Designing a minibinder against an N-acetyltransferase domain

The binder covers a patch of an N-acetyltransferase domain-containing protein where the target's N-terminal strand lies beside a helix. The starting design, a minibinder of 68 residues, pairs its first strand with that target strand and rests its first helix against the target helix. Every structure and outcome described here is a computational prediction, and none has been measured.

Target sequence: MSIEIEILNGDASWPLVKPLYDAIWPPEVVAGLPWAGITFAHADLRVLVQDESGEVLCHAGIYRRLVKWNGQNVNIAGIGGVLTRADRRNRGLATVGLNAAIQTLRHEDSINYAVLFCAPDRIPFYTARGFLPFDGDVYAEQPERGRVRFDTLSALVHDVKRTAPTRGTIDLCGLPW

Starting binder sequence: MSPNELFVIVKLSDPDLDVGLKKIRDYAQDVIDGYPDYDLVAMSEIPPKYDPKTGKIHFTTEMFLKKK

Predicted complex (target, then binder):
């Protein structure tokens, strides 16, 4: 198996990634999901896992954010948009993408923790890969609604430069990912 | 998935040579550490290449891993 891993600017790489998003999240599928009405942030960076032809097989987005975590201003990064082509799914591609995302964060001087949101049935996948469930409240911003409790997806945290707290309150101070 | 052989190529860019070299080497090590059931058979660092259009240096490492 031959794969290529790249870390690219989020906006610049969107055209490469969009076909993967459209294939996995067509509008008719999204309409039936609990997060259908949620506005999500744009990624600052994207980890792409590509085949020999340059086709994107797997994606993980990185979302830099200053949040309030248990009342303290903390620089963190979101990891989200973790997608693998349905016909290319195996446990190695998403793992490779996640490892590259975490390593990217470890090269940032100020990023203490990572935060990821997923459907509950995906929790075991992420906990096997060093994420921990976050037991607490998450707040986000939404257009026209303002600050809302964000509980549509399960929150997980990951140690980057420090041990991430697994309880309390995280205010994303912006759109979720 | 449990293939006998993996070819992994890591690519990144950075405007600073020393920073970019540290990054590509850390990413390469993280790939190795992420595949404990595999042995690293070969690794090649491609010479860094400056891109005058972006002002960045491109770094590439190729790895060949074989299942234990």
């Amino acid at each position: 198996m031959s794969i290529e891993i790249e870390i690219l600017n989020g906006d610049a790489s969107w055209p490469l990634v969009k076909p993967l998003y459209d294939a996995i999240w067509p509008p008719e599928v999204v309409a039936g999901l609990p997060w259908a009405g949620i506005t999500f942030a744009h990624a600052d960076l994207r980890v792409l896992v590509q085949d020999e032809s340059g086709e994107v097989l797997c994606h993980a987005g990185i979302y830099r954010r200053l949040v309030k975590w248990n009342g303290q201003n903390v620089n963190i990064a979101g990891i989200g948009g973790v997608l693998t082509r349905a016909d290319r799914r195996n446990r190695g591609l998403a793992t490779v993408g996640l490892n590259a995302a975490i390593q990217t964060l470890r090269h940032e001087d100020s990023i203490n923790y990572a935060v990821l949101f997923c459907a509950p049935d995906r929790i075991p996948f992420y906990t096997a890969r060093g994420f921990l469930p976050f037991d607490g409240d998450v707040y986000a911003e939404q257009p026209e609604r303002g600050r809302v409790r964000f509980d549509t997806l399960s929150a997980l945290v990951h140690d980057v430069k420090r041990t991430a707290p697994t309880r309390g309150t995280i205010d994303l101070c912006g759109l979720p990912w | 998935m449990s293939p006998n052989e993996l070819f992994v190529i890591v690519k990144l860019s950075d405007p600073d040579l020393d920073v970019g070299l540290k990054k590509i080497r850390d990413y390469a090590q993280d790939v190795i550490d992420g595949y404990p059931d595999y042995d690293l058979v070969a690794m090649s660092e491609i010479p860094p290449k400056y891109d005058p259009k972006t002002g960045k240096i491109h770094f590439t490492t190729e790895m060949f891993l074989k299942k234990k």

In the starting model, binder residues Glu5 to Lys11 run along target residues Met1 to Glu6. The binder helix meets target Ile7, Gln103, Thr104 and His107, and the loop after it reaches target Val96. Each mutant is made from the best design so far, called the baseline, and is compared with it.

What does Y27H, in the binder's first helix, do to the starting design? Predicted binding is greatly improved. Binder Tyr27 lies against target Ile7, Gln103, Thr104 and His107 and makes a hydrogen bond to Thr104. His27 keeps Gln103 and Thr104 as neighbours and adds target Ala100, while giving up the other contacts and the hydrogen bond. The smaller ring may sit more comfortably between the two helices, although the contacts alone do not explain so large a gain. Y27H is carried forward.

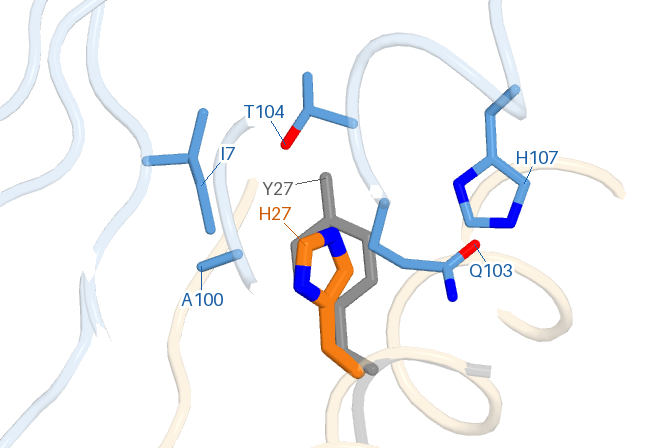
Y27H is shown with target Ile7, Ala100, Gln103, Thr104 and His107, with the old side chain in gray, the new one in orange and the target's residues in blue. Dashes in these pictures mark polar contacts in a single prediction; the discussion ignores those that don't recur across predictions.

How does G34S, at the end of the same helix, compare with this baseline? It is superior by the score. Binder Gly34 has no lasting contact with the target, whereas Ser34 forms a hydrogen bond to target Asn99. A small hydroxyl group is a natural partner for an asparagine amide, so the new bond is a likely source of the gain. Replacing a flexible glycine may also steady the helix end. G34S joins the baseline.

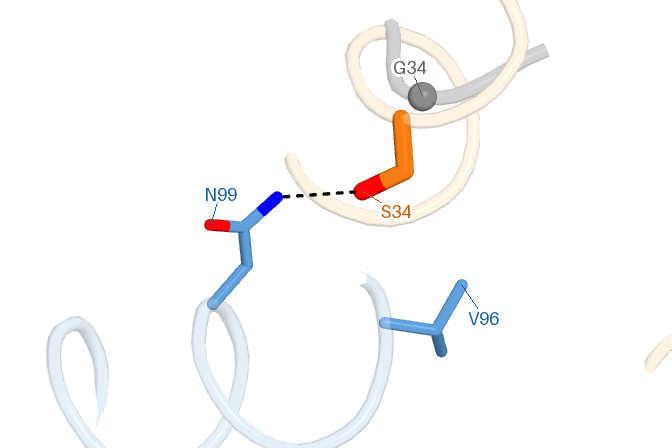
G34S is shown with target Val96 and Asn99.

What follows from V8I+I9R in the binder's first strand? Predicted binding is essentially unchanged. Binder Ile8 touches target Ile3 and Ile5 just as valine does. Arg9 keeps the backbone hydrogen bonds to those residues and the contact with target Glu4, with which it now forms a salt bridge. The added charge pair brings no net benefit in this mutant, perhaps because water competes well for charged groups at a protein surface. Neither edit is kept.

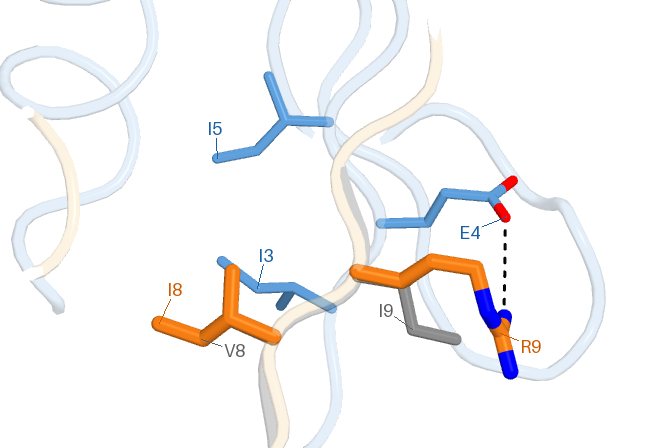
V8I+I9R is shown with target Ile3, Glu4 and Ile5.

How does the calculation treat I9T+P47E, which combines a strand edit with a loop edit? It rates the mutant about level with the baseline. Binder Thr9, like isoleucine, bonds through its backbone to target Ile3 and Ile5 and lies against Glu4. Binder position 47 makes no consistent target contact as proline or as glutamate. Strand pairing uses main-chain atoms, which probably explains why position 9 accepts such different side chains. The baseline stays as it is.

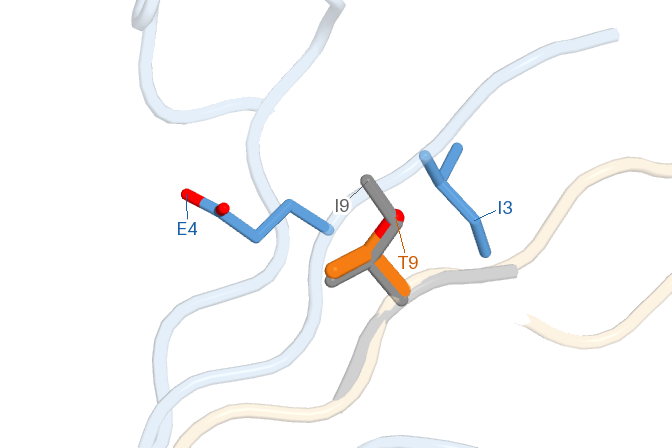
I9T is shown with target Ile3 and Glu4.

What happens with V10L+D30V, one edit in the first strand and one in the first helix? The modelled interface improves by a wide margin. Binder Leu10 rests on target Ile5, as valine does, but offers a larger hydrophobic group. Binder Asp30 touches target Gln103, while Val30 reaches both Asn99 and Gln103. Elsewhere, binder Tyr35 comes against target Gly92 and gains hydrogen bonds to the backbone of Arg91 and Gly92. Binder Leu12 loses contact with target Ile7, and binder His27 with target Thr104.

Burying a carboxylate is costly, so valine may suit the space between the helices better than aspartate, and leucine may fill the space beside the strand more fully. Because the edits arrive together, the gain cannot be assigned to either one. Both enter the baseline.

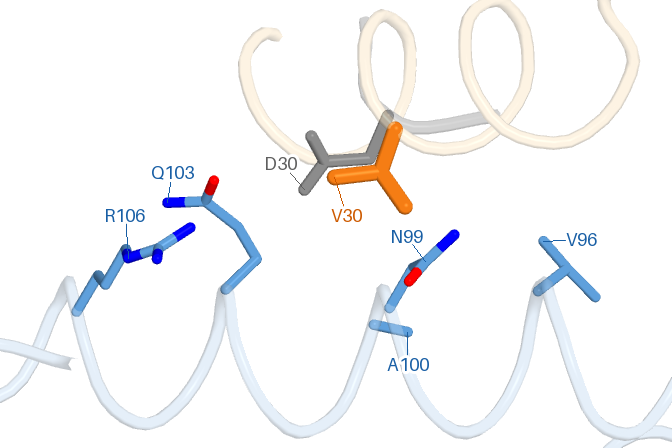
D30V is shown with target Val96, Asn99, Ala100, Gln103 and Arg106.

What is the effect of V30Y, which puts an aromatic ring at that helix position? The modelled interaction gets weaker. Binder Tyr30 keeps the contacts of valine with target Asn99 and Gln103 and extends to Val96 and Ala100, but binder His27 loses its own contact with Ala100. The bulky ring plausibly crowds its neighbour one helical turn away, so that touching more of the target gives a poorer fit. Val30 is retained.

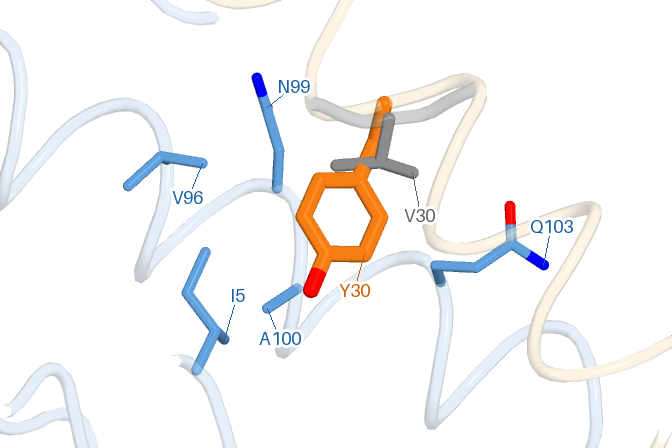
V30Y is shown with target Ile5, Val96, Asn99, Ala100 and Gln103.

Where does S2Q+K22N stand against the baseline? The two are about equal by the score. Binder position 2, in the N-terminal loop, has no stable target partner with either side chain. In the first helix, binder Lys22 and Asn22 each only graze target His107. Both sites appear too peripheral for these polar exchanges to matter, and the edits are left out.

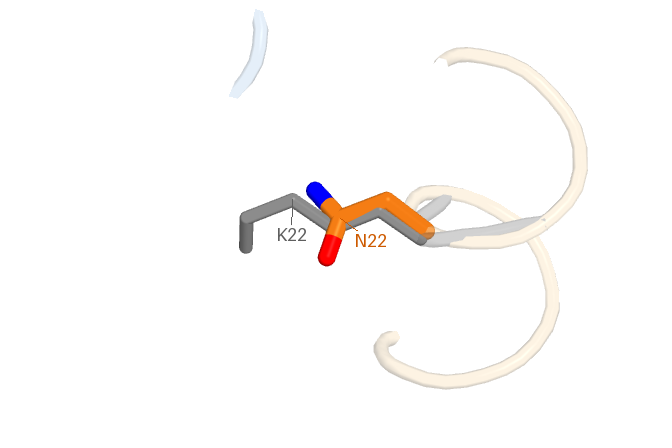
K22N is shown with no target residue near enough to be drawn.

How does M1K+E5Q, which makes the binder's N-terminal region more positive, fare? Predicted binding stays about the same. Binder Met1 brushes target Arg91, and Lys1 has no persistent contact. Binder Gln5 preserves the backbone hydrogen bond that Glu5 makes to target Met1. That bond needs no particular side-chain charge, which is consistent with the even result. Neither edit is adopted.

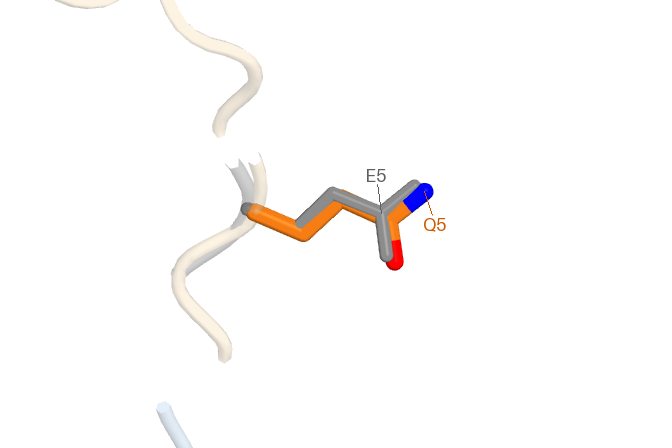
E5Q is shown with no target residue within drawing range.

What does Y35P do in the loop after the binder's first helix? The modelled interface deteriorates. Binder Tyr35 lies against target Gly92 and Val96 and forms hydrogen bonds to the backbone of Arg91 and Gly92. Pro35 keeps only the Val96 contact. Other parts shift too: binder His27 trades target Ile7 for Thr104, binder Ser34 gains target Thr95, and binder Pro3 leaves target Met1. Proline lacks the reach of tyrosine and restricts the backbone, and either property could account for the loss. Tyr35 stays.

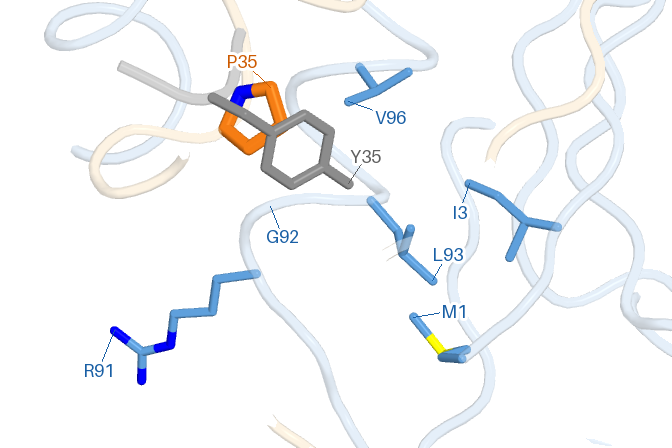
Y35P is shown with target Met1, Ile3, Arg91, Gly92, Leu93 and Val96.

What comes of F7L in the first strand? It is neither favored nor disfavored by the calculation. Binder Leu7, like phenylalanine, pairs with the backbone of target Met1 and Ile3 and touches Ser2. Binder Pro3 loses its contact with target Met1, and binder Tyr35 its hydrogen bond to target Gly92, at no evident cost. An aromatic ring seems unnecessary beside the small target serine. The baseline keeps Phe7.

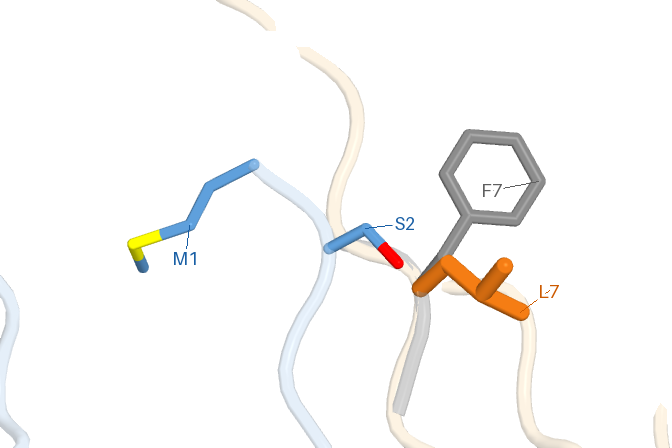
F7L is shown with target Met1 and Ser2.

How does the design respond to M1G, which removes the binder's first side chain? The modelled interaction is about as strong as before. The glancing contact of binder Met1 with target Arg91 disappears, as does the contact of binder Pro3 with target Met1. Together with the earlier lysine mutant, this suggests that the tip of the binder contributes little. The edit is set aside.

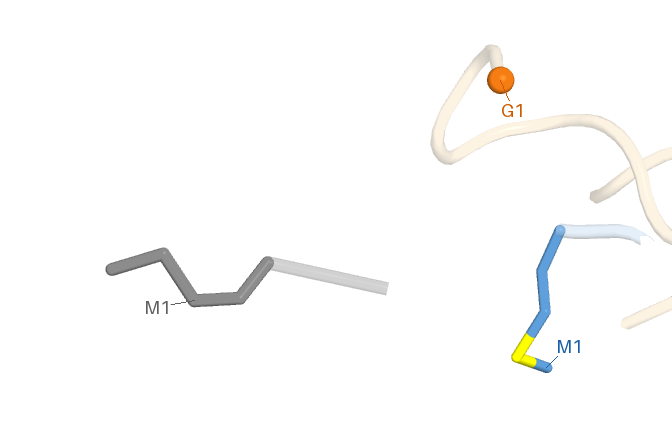
M1G is shown near target Met1, with the old binder laid onto the new pose.

What is the result of K11R, an exchange of basic residues in the first strand? Predicted binding is effectively unchanged. Binder Arg11 reproduces the contacts of lysine, lying against target Glu4 and Glu6, forming a salt bridge to Glu4 and bonding to the backbone of Ile5. Either long, positive side chain appears to suit this acidic face of the target strand. Lys11 remains.

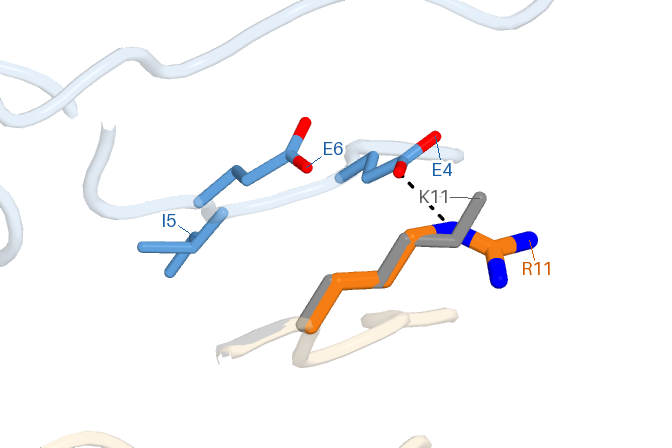
K11R is shown with target Glu4, Ile5 and Glu6.

How does F7L+Y35F compare with the baseline? It is roughly equivalent by the score. Binder Leu7 again keeps the strand contacts of phenylalanine. Binder Phe35 has no hydroxyl and loses the hydrogen bonds to the backbone of target Arg91 and Gly92, but it still covers Gly92 and Val96. Binder Val31 gains a contact with target Val96, while binder Pro3 and His27 lose target Met1 and Ile7, respectively.

Since F7L alone is neutral, the tyrosine hydroxyl looks dispensable. The setback with proline is therefore more likely to come from the missing ring or the constrained backbone than from the lost hydrogen bonds. Neither edit is carried forward.

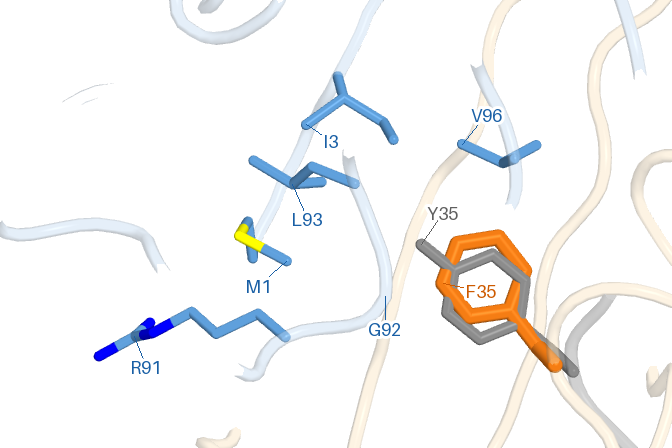
Y35F is shown with target Met1, Ile3, Arg91, Gly92, Leu93 and Val96.

What does S2G do in the binder's N-terminal loop? The modelled interface is about as good as that of the baseline. Neither Ser2 nor Gly2 of the binder holds on to the target. Binder Tyr35 loses its hydrogen bond to target Gly92, a further sign that this bond matters little. Ser2 is kept.

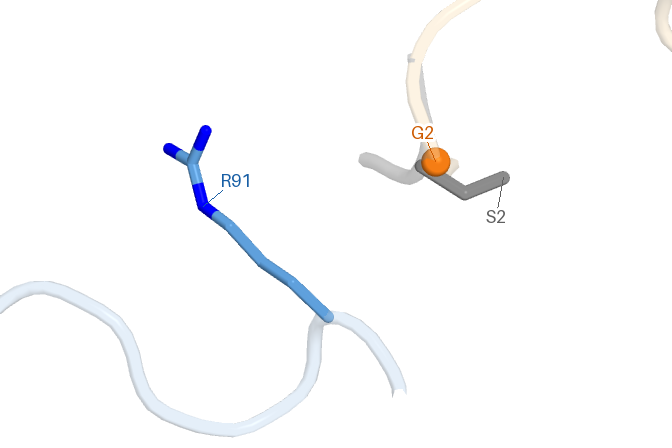
S2G is shown with target Arg91.

What happens when L6M+L10W alters the first strand at two places? Predicted binding holds about steady. Binder Met6 touches target Met1 as leucine does. Binder Trp10 keeps the contact of leucine with target Ile5 and spreads onto Glu6, Ile7 and Ala100, while binder Pro3 loses target Met1. There appears to be room for a large ring here, but the contacts do not explain why the wider coverage earns nothing. The baseline is retained.

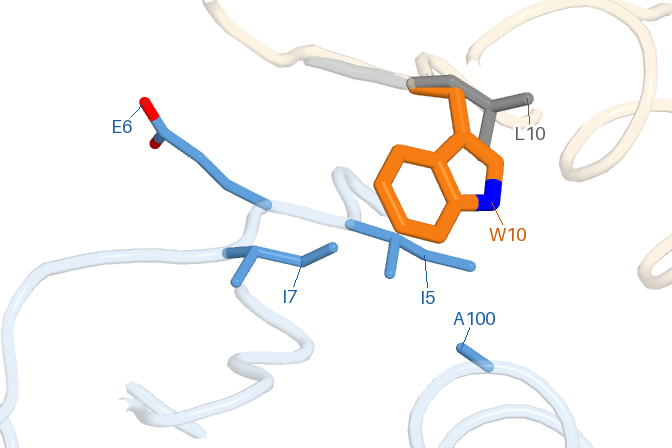
L10W is shown with target Ile5, Glu6, Ile7 and Ala100.

How does S2G+M43I, which adds an edit in the binder's second strand to the loop glycine, fare? The calculation has no clear preference between this mutant and the baseline. Neither binder position is in regular contact with the target before or after the change. S2G is neutral by itself, so the hydrophobic exchange at position 43 also seems to be tolerated without benefit. Neither edit is taken up.

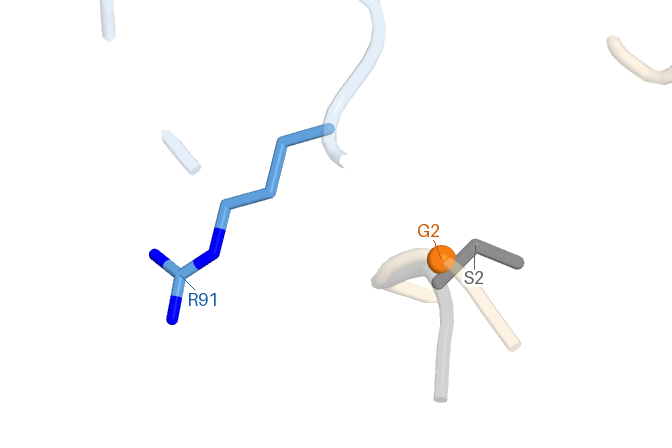
S2G, from the S2G+M43I mutant, is shown with target Arg91.

The best design overall is Y27H+G34S+V10L+D30V. It is far superior to the starting design by the score, and its interface is predicted with confidence.

Final binder sequence: MSPNELFVILKLSDPDLDVGLKKIRDHAQVVIDSYPDYDLVAMSEIPPKYDPKTGKIHFTTEMFLKKK

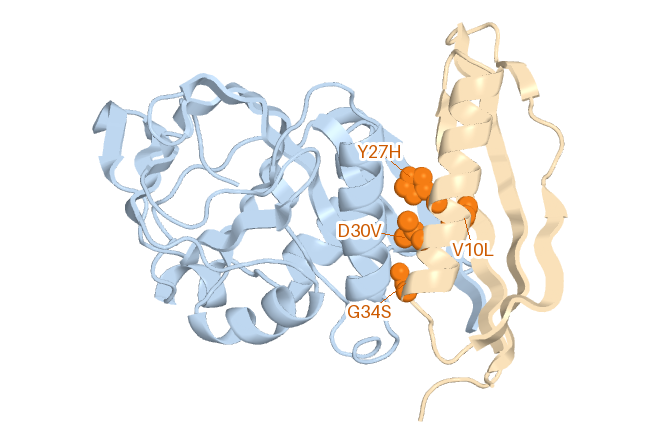
The whole final complex is shown with the target in pale blue, the binder in pale orange and the side chains that differ from the start as orange spheres.

The predictions favor a binder that pairs with the target's N-terminal strand and fits closely against the neighbouring helix. Binder positions 5, 7, 9 and 11 carry the pairing through backbone hydrogen bonds to target Met1, Ile3 and Ile5, and they tolerate the side-chain changes tried. Hydrophobic residues at binder positions 8 and 10 cover target Ile3 and Ile5, and either lysine or arginine at position 11 complements target Glu4.

Side-chain choice matters more along the binder helix and its following loop. The calculation prefers histidine to tyrosine at binder position 27, facing target Ala100 and Gln103, and serine to glycine at position 34, within bonding reach of target Asn99. It favors a compact, nonpolar valine at position 30 in combination with Leu10. At position 35 it accepts either tyrosine or phenylalanine over target Gly92 and Val96. Binder Lys23 and Asp26 contact target His107, though no mutant tests their importance.

The choices to avoid, according to these predictions, are tyrosine at binder position 27 or 30 and proline at position 35. Edits at the binder's N-terminal tip or away from the interface bring no computed gain, and neither do the mutants that add a salt bridge or a larger ring along the strand.